The surface this nanobody covers has two parts: a stretch of loop at the target's N-terminus that runs into a short helix, and a neighbouring face of strands and loops where charged and hydrophobic side chains mix. The target is a minor capsid protein from Eubacteriales, or possibly one domain of it.

Target sequence: MKYPKLVPERVCTTPCTVYRTDGLNRDGSKKRTVIFEGKCFHSEKARQKLSAEKQLITLSGEALFCGDIAPDSPIVDGAVEIGGREYKIYGSEKAKNPDGTVNYTRLELI

Starting nanobody: QVKLEESGGGLVQAGRSLRLSCAASEHISSIEAIGWFRQAPGKERESVAVINLLVDYPSYADSVKGRFTISRDNAKKTLYLQMNSLKPEDTAVYYCAAINGYNLEVDSWGQGTQVTVSS

Modelled complex:
């Protein structure tokens, strides 16, 4: 079974760039790869979440994407740039249809 | 866990309309995704229409686009499915379902309401 698109391209109106951290350059700076350049649904609703260390953190919002923006990895570690501001990715989730295909991608932002 | 109860099914002629209702035990806004599914005899259950409340936008299966409309009334805790231009192929048991927004598994199913479309 495949659900309808839960994050259709039509609702993705916010330009963004998603970077994945790919280790370090020779000078010690973080090496980054652009894995997505396009549009997302950007929710700026802050919410609180408990970290693995049992500390309360505040997420600034979320970025939702139609489909799978990172088919080579189950987790997106890096950053999202929106409107000249960079957000760190706190967590990522690929929401999957019952048939195992990815319906949408969800990035939690700090 | 939210409890869901469907109503409004029945026997109708092809080309006519029905409106299904789904009463929820909780406010629908507390559910990340909710929608309608159907199962015809001898077939697997399929999704028909879903509202993803993270983006507040309805999505439809291709087979029902332009004919079916999903809507909700949060004050009444009710989800609706307006089914127009019904075809015999729409004959099925229709289920209301609450969907987990992270893994897209159904957290709760209604008991279903039968829709039968005669030619």
């Amino acid at each position: 079974m495949k659900y309808p698109k839960l994050v259709p391209e039509r609702v993705c109106t916010t330009p963004c760039t998603v970077y994945r951290t790919d280790g370090l350059n020779r000078d010690g700076s973080k090496k980054r790869t652009v894995i997505f350049e396009g549009k997302c649904f950007h929710s700026e609703k802050a919410r609180q979440k408990l970290s693995a260390e049992k500390q309360l953190i505040t997420l600034s919002g979320e970025a939702l994407f139609c489909g799978d923006i990172a088919p080579d990895s189950p987790i997106v570690d890096g950053a999202v740039e929106i409107g000249g501001r960079e957000y760190k990715i706190y967590g990522s989730e690929k929401a999957k249809n019952p048939d195992g295909t990815v319906n949408y991608t969800r990035l939690e932002l700090i | 866990q939210v409890k869901l109860e469907e109503s409004g099914g029945g026997l109708v002629q092809a080309g006519r309309s029905l409106r299904l209702s789904c009463a929820a035990s909780e406010h629908i806004s507390s559910i990340e995704a909710i929608g309608w599914f159907r199962q015809a005899p001898g077939k697997e259950r399929e999704s028909v229409a879903v509202i993803n409340l993270l983006v507040d936008y309805p999505s439809y299966a291709d087979s029902v686009k332009g004919r079916f409309t999903i809507s909700r009334d949060n004050a009444k805790k009710t989800l609706y499915l307006q089914m127009n231009s019904l075809k015999p192929e729409d004959t099925a048991v229709y289920y209301c379902a609450a969907i987990n927004g992270y893994n897209l598994e159904v957290d709760s199913w209604g008991q279903g309401t039968q829709v039968t479309v005669s030619s």

Residues are numbered sequentially along each chain, not by an antibody scheme. Every structure and every effect on binding described here is computed rather than measured. Each mutant is built on, and compared with, the best design so far, which we call the current lead.

What happens with I99→L and L104→F, both in CDR3?

Prediction: The pair is harmful. The binder's L104 hydrogen-bonds through its backbone to target Y3 and packs among target Y3, L6, A95, K96 and N103. Phenylalanine keeps L6 but shifts toward target N97 and P98, bonding to the K96 backbone instead. Binder positions 99 and 37 also let go of Y3. Losing hold of that tyrosine may be the cost, though neither change can be singled out.

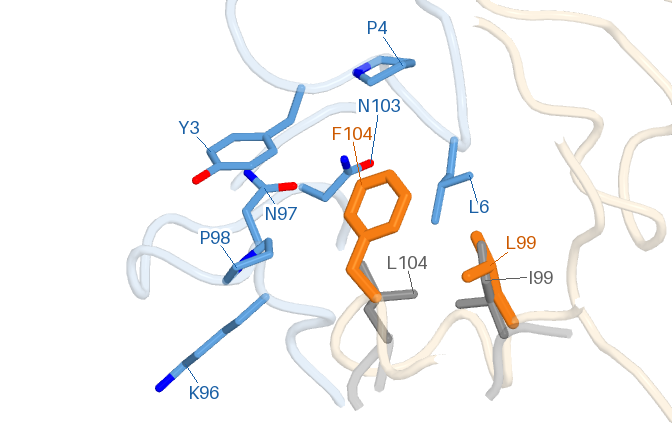
L104→F and I99→L near target Y3, L6, K96 and N97, with old side chains in gray, new ones in orange and target residues in blue. Throughout, dashed lines are the polar contacts of just the one model drawn; the description keeps to bonds found in a majority of the models.

How does E32→Q in CDR1 fare alongside Y57→P in CDR2?

Prediction: This mutant comes out far behind, with no reliable placement on the target. In the current lead, E32 forms a salt bridge with target R106, while Y57 lies against target P8, R10 and V11. Glutamine removes the charge, and proline removes the aromatic ring and constrains the backbone. Either could be responsible.

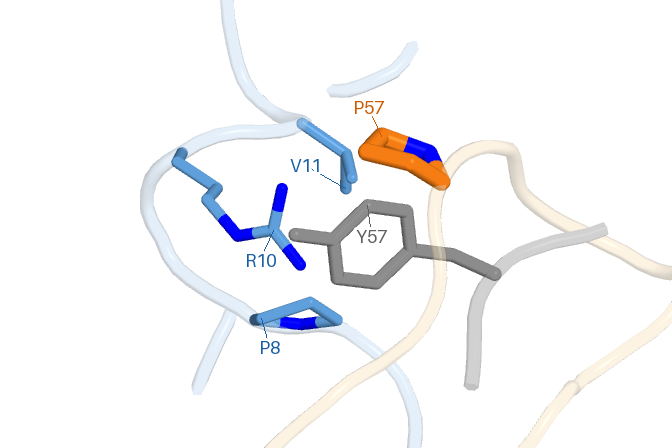
Y57→P beside target P8, R10 and V11.

What about Y57→L by itself?

Prediction: It impairs binding. Leucine still touches target P8 and V11 but gives up both the packing and the hydrogen bond with R10, and the binder's V55 slips off V11. This patch seems to need more reach than leucine offers.

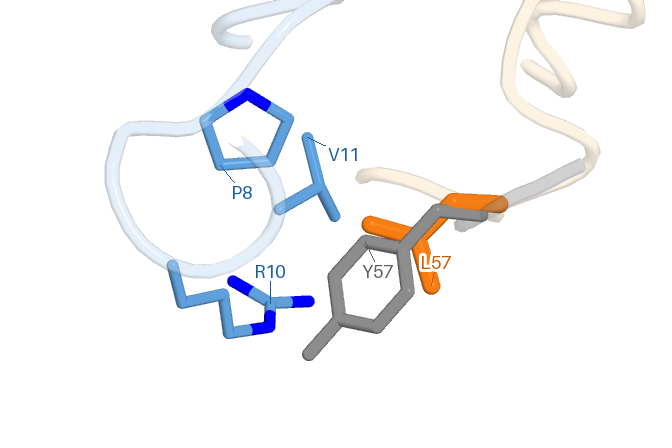
Y57→L with target P8, R10 and V11.

Suppose E32→Q is paired with S59→L in CDR2?

Prediction: The combination is very harmful, and no trustworthy pose emerges. The binder's S59 normally rests on target P4 and hydrogen-bonds to the K5 backbone, which a leucine side chain cannot do. Both mutants carrying E32→Q lose their pose, casting suspicion on the missing charge, but each has a second change.

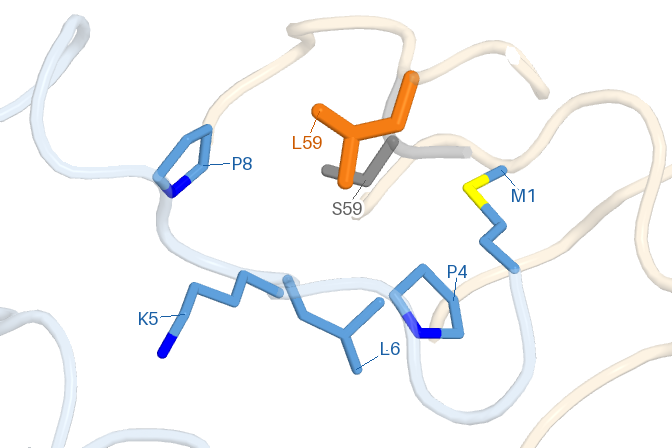
S59→L near target P4, K5, L6 and P8.

What does I31→L do in CDR1?

Prediction: It improves binding. Neither side chain makes a lasting contact with the target, although the binder's L54 now packs against target R106. The effect may be indirect, through the way the loops settle together. This mutant becomes the current lead.

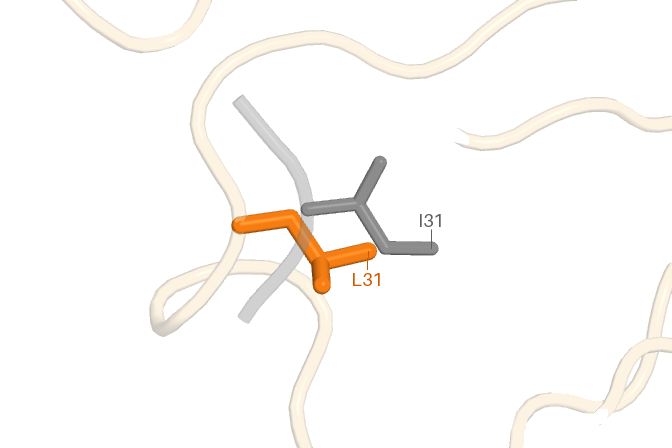
I31→L, with no target residue close enough to be drawn.

How does CDR2 respond to L54→P?

Prediction: The mutant falls behind. The binder's L54 packs on target L64 and R106, whereas proline only grazes target F41. The E32 salt bridge goes too, as do the hydrogen bonds from binder Y102 to target R47 and E108. A short, rigid residue here seems to unsettle the wider contact with the strands.

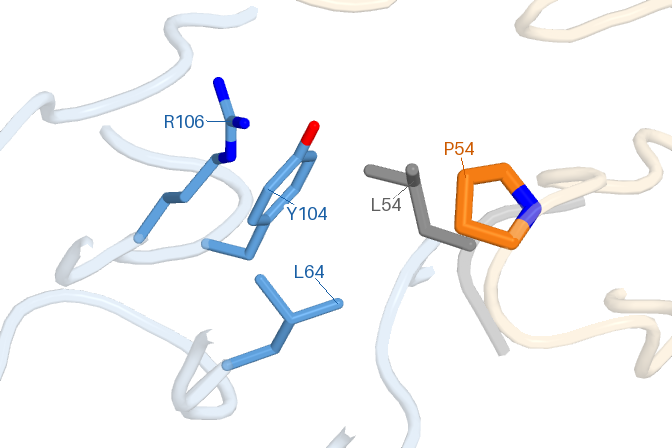
L54→P with target L64, Y104 and R106.

What if S59→R is combined with G101→A in CDR3?

Prediction: Together they severely impair binding. Arginine keeps the bond to the target K5 backbone but trades P4 for P8. The backbone of G101 bonds to target Y104 and R106, and alanine retains only Y104. The E32 salt bridge also disappears, and binder F37 leaves target M1 and Y3. Both parts of the interface suffer, and the blame cannot be divided.

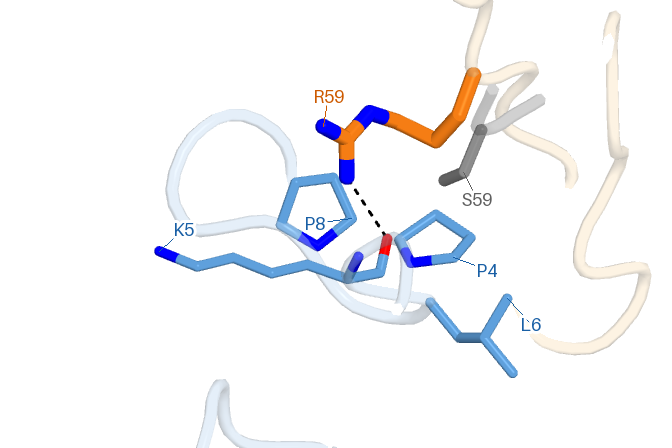
S59→R near target P4, K5, L6 and P8.

Where do L53→N in CDR2 and D107→E in CDR3 leave the design?

Prediction: It comes out ahead. Neither position holds a steady contact before or after, though binder L54 adds packing against target Y104. The contacts say little about why, or about which change matters. Both join I31→L in the current lead.

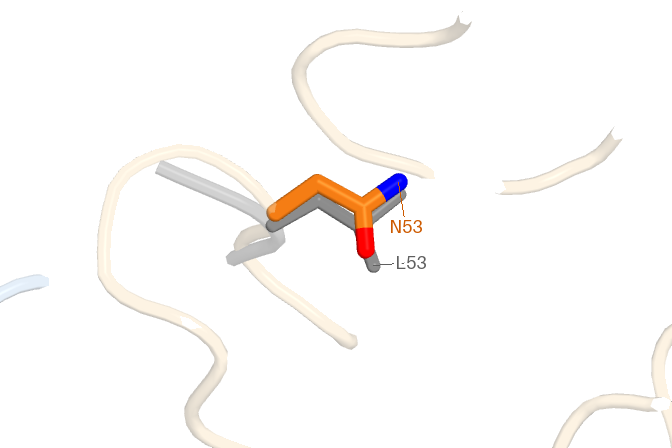
L53→N, with no target residue near enough to be shown.

What comes of L54→I together with L104→F?

Prediction: The pair is strongly harmful, leaving no dependable pose. In the current lead, both binder leucines nestle against the target, L54 on L64, Y104 and R106, and L104 in the pocket around Y3 and L6. Isoleucine branches closer to the backbone and phenylalanine is bulkier, so a mismatch in shape is plausible at either site.

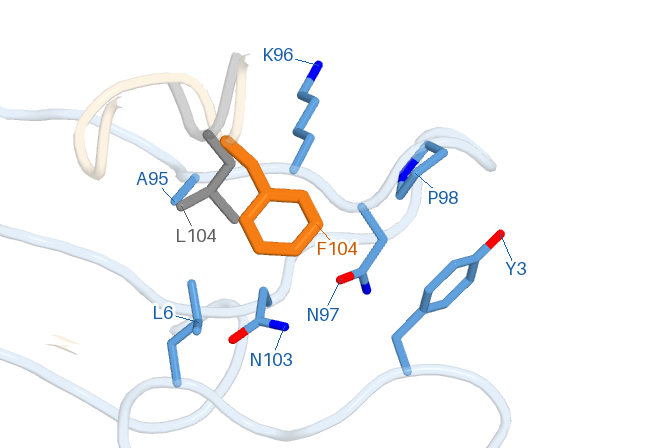
L104→F among target Y3, L6, A95, K96 and N103.

And I99→L on its own?

Prediction: This mutant comes out behind. Leucine packs on target Y3 just as isoleucine does, and the only contact lost is between binder L54 and target Y104. That hardly explains the result, though isoleucine's branching may suit the local backbone better.

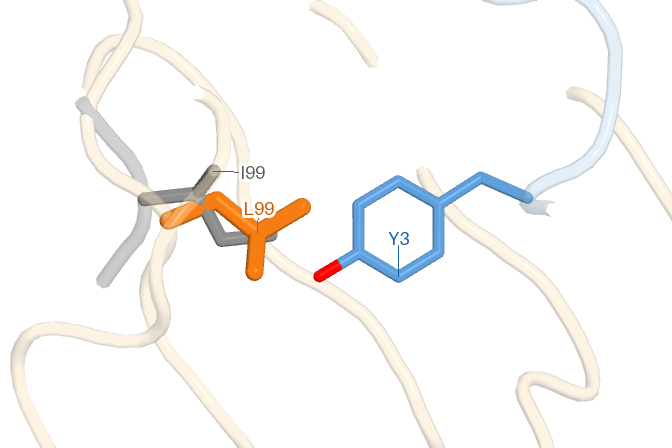
I99→L next to target Y3.

What is the effect of G101→S?

Prediction: It is harmful. Like alanine, serine keeps the backbone bond to target Y104 and loses the one to R106, and again the E32 salt bridge breaks. Binder L54 also leaves target L64. Glycine may allow a close approach or a backbone shape that even a small side chain disturbs.

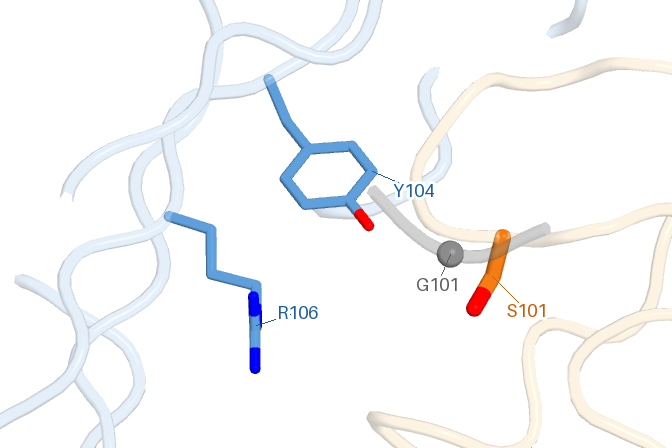
G101→S beside target Y104 and R106.

How does Y102→F play out in CDR3?

Prediction: Binding is impaired. The ring still packs on target E93, R106 and E108, but without its hydroxyl it cannot hydrogen-bond to target R47 and E108. Since the other contacts hold, the hydroxyl is very likely what this charged patch favors.

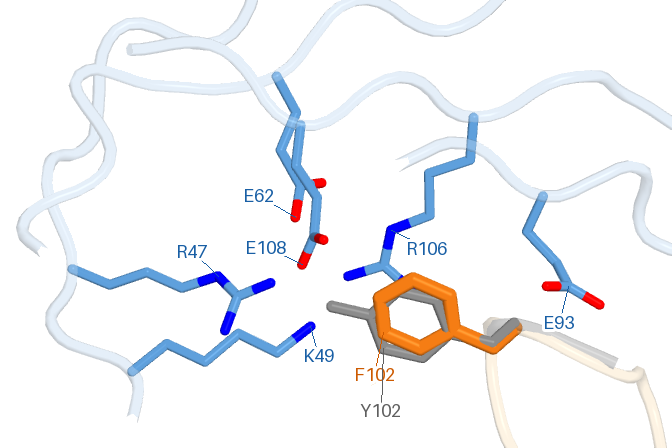
Y102→F among target R47, E93, R106 and E108.

What does Y57→V bring?

Prediction: It lands behind the current lead. Valine repeats leucine's pattern, keeping target P8 and V11, missing R10 and costing binder V55 its contact with V11. Here Y57 packs on R10 without a hydrogen bond, so the ring's size and reach look like the common explanation.

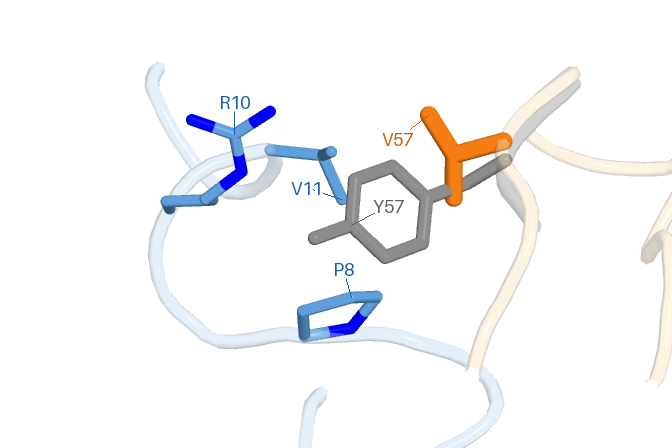
Y57→V with target P8, R10 and V11.

What follows from N52→V in CDR2?

Prediction: Binding is greatly impaired. Valine still packs on target L6 but cannot reproduce asparagine's hydrogen bond to the L6 backbone. Nearby, binder L54 loses target Y104 and R106, and V55 loses target V7. That bond probably holds CDR2 in position for its neighbours.

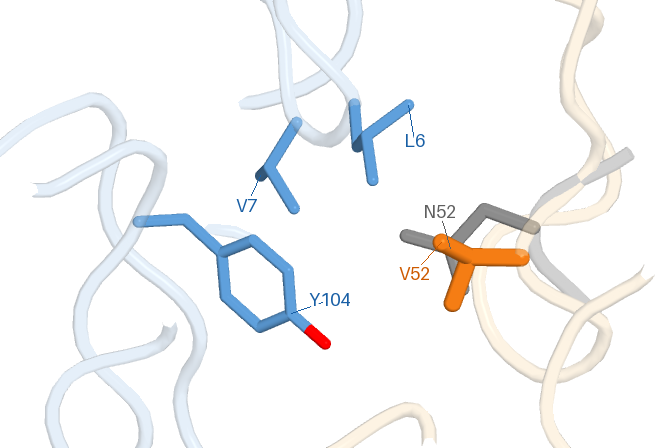
N52→V near target L6, V7 and Y104.

How does the design take A33→L in CDR1?

Prediction: The change is helpful. Alanine makes no steady contact, while leucine just brushes target L6 and Y104, perhaps filling spare room beside them. Binder S47 gains packing on target Y3, while N52 stops packing on L6 and L54 leaves Y104, so the contacts offer only a partial explanation. The current lead now carries A33→L as well.

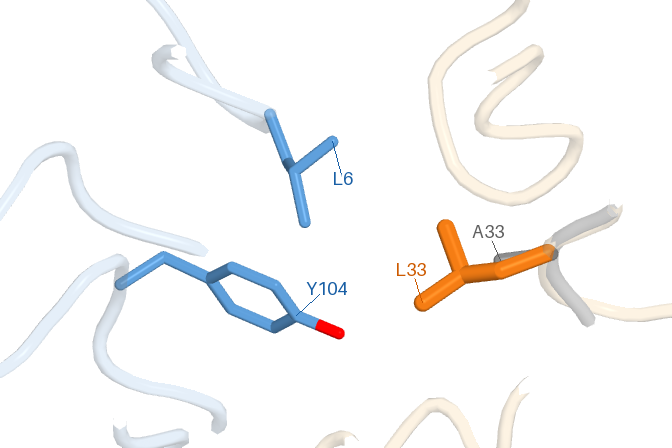
A33→L beside target L6 and Y104.

What happens when L54→F accompanies S59→R?

Prediction: The mutant comes out well behind. Phenylalanine keeps target L64 but exchanges R106 for S43 and E62. Arginine retains target P4 and the K5 backbone bond and adds packing on K5 and P8, so extra contacts are no guarantee of a better design. A positive charge may sit poorly near target K5, but S59→R is never tested alone.

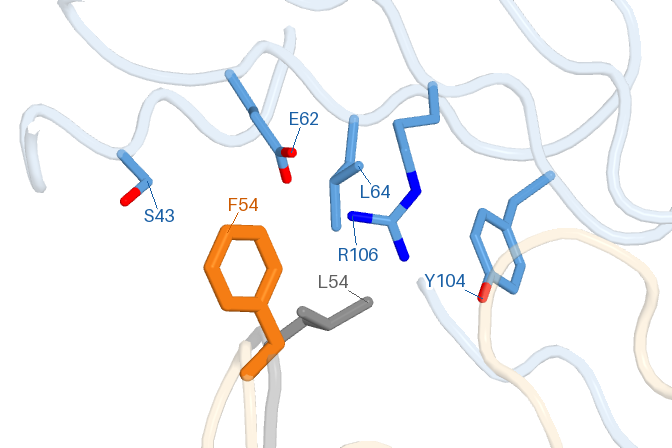
L54→F with target S43, E62, L64 and R106.

The best design overall is the lead carrying I31→L, A33→L, L53→N and D107→E. It comes out far ahead of the starting nanobody in the prediction, and its interface is modelled with confidence.

Final nanobody: QVKLEESGGGLVQAGRSLRLSCAASEHISSLELIGWFRQAPGKERESVAVINNLVDYPSYADSVKGRFTISRDNAKKTLYLQMNSLKPEDTAVYYCAAINGYNLEVESWGQGTQVTVSS

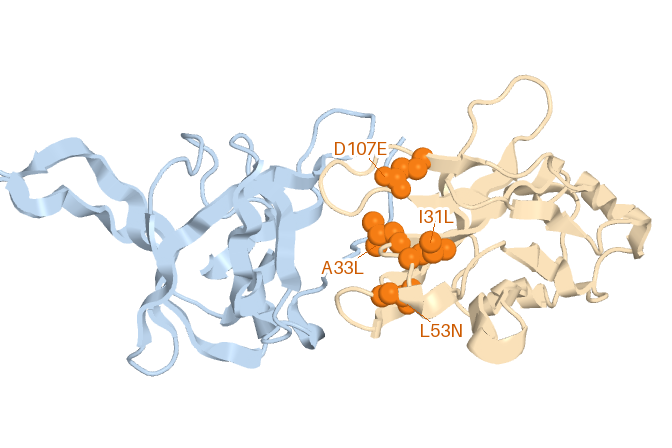
The whole final complex, with the target in pale blue, the binder in pale orange and the side chains that differ from the start as orange spheres.

So what does this target want from a binder? Along its N-terminal stretch, the predictions favor hydrophobic cover for the side chains and polar partners for the backbone. The binder's F37, I99 and L104 gather around target Y3, and V50 and L104 cover target L6, while S47, S59 and N52 bond to the backbone of target K2, K5 and L6. Asparagine at 52 has the clearest support among these polar residues. Around the short helix, the favored arrangement is tyrosine at binder 57, reaching target R10, with V55 against target V11.

On the strands, the predictions favor a cluster around target R106: a negative charge at binder 32, leucine at 54, glycine at 101, and tyrosine at 102 with its hydroxyl bonded to target R47 and E108. They argue against shrinking binder Y57, making N52 hydrophobic, giving G101 a side chain, removing the Y102 hydroxyl, or using proline at 54 or leucine at 99. Neutralizing binder E32 and enlarging L54, S59 or L104 also look risky, although that evidence comes only from paired changes. The predicted gains all come from positions with little or no direct contact, which favors keeping the main contacts and adjusting the residues around them.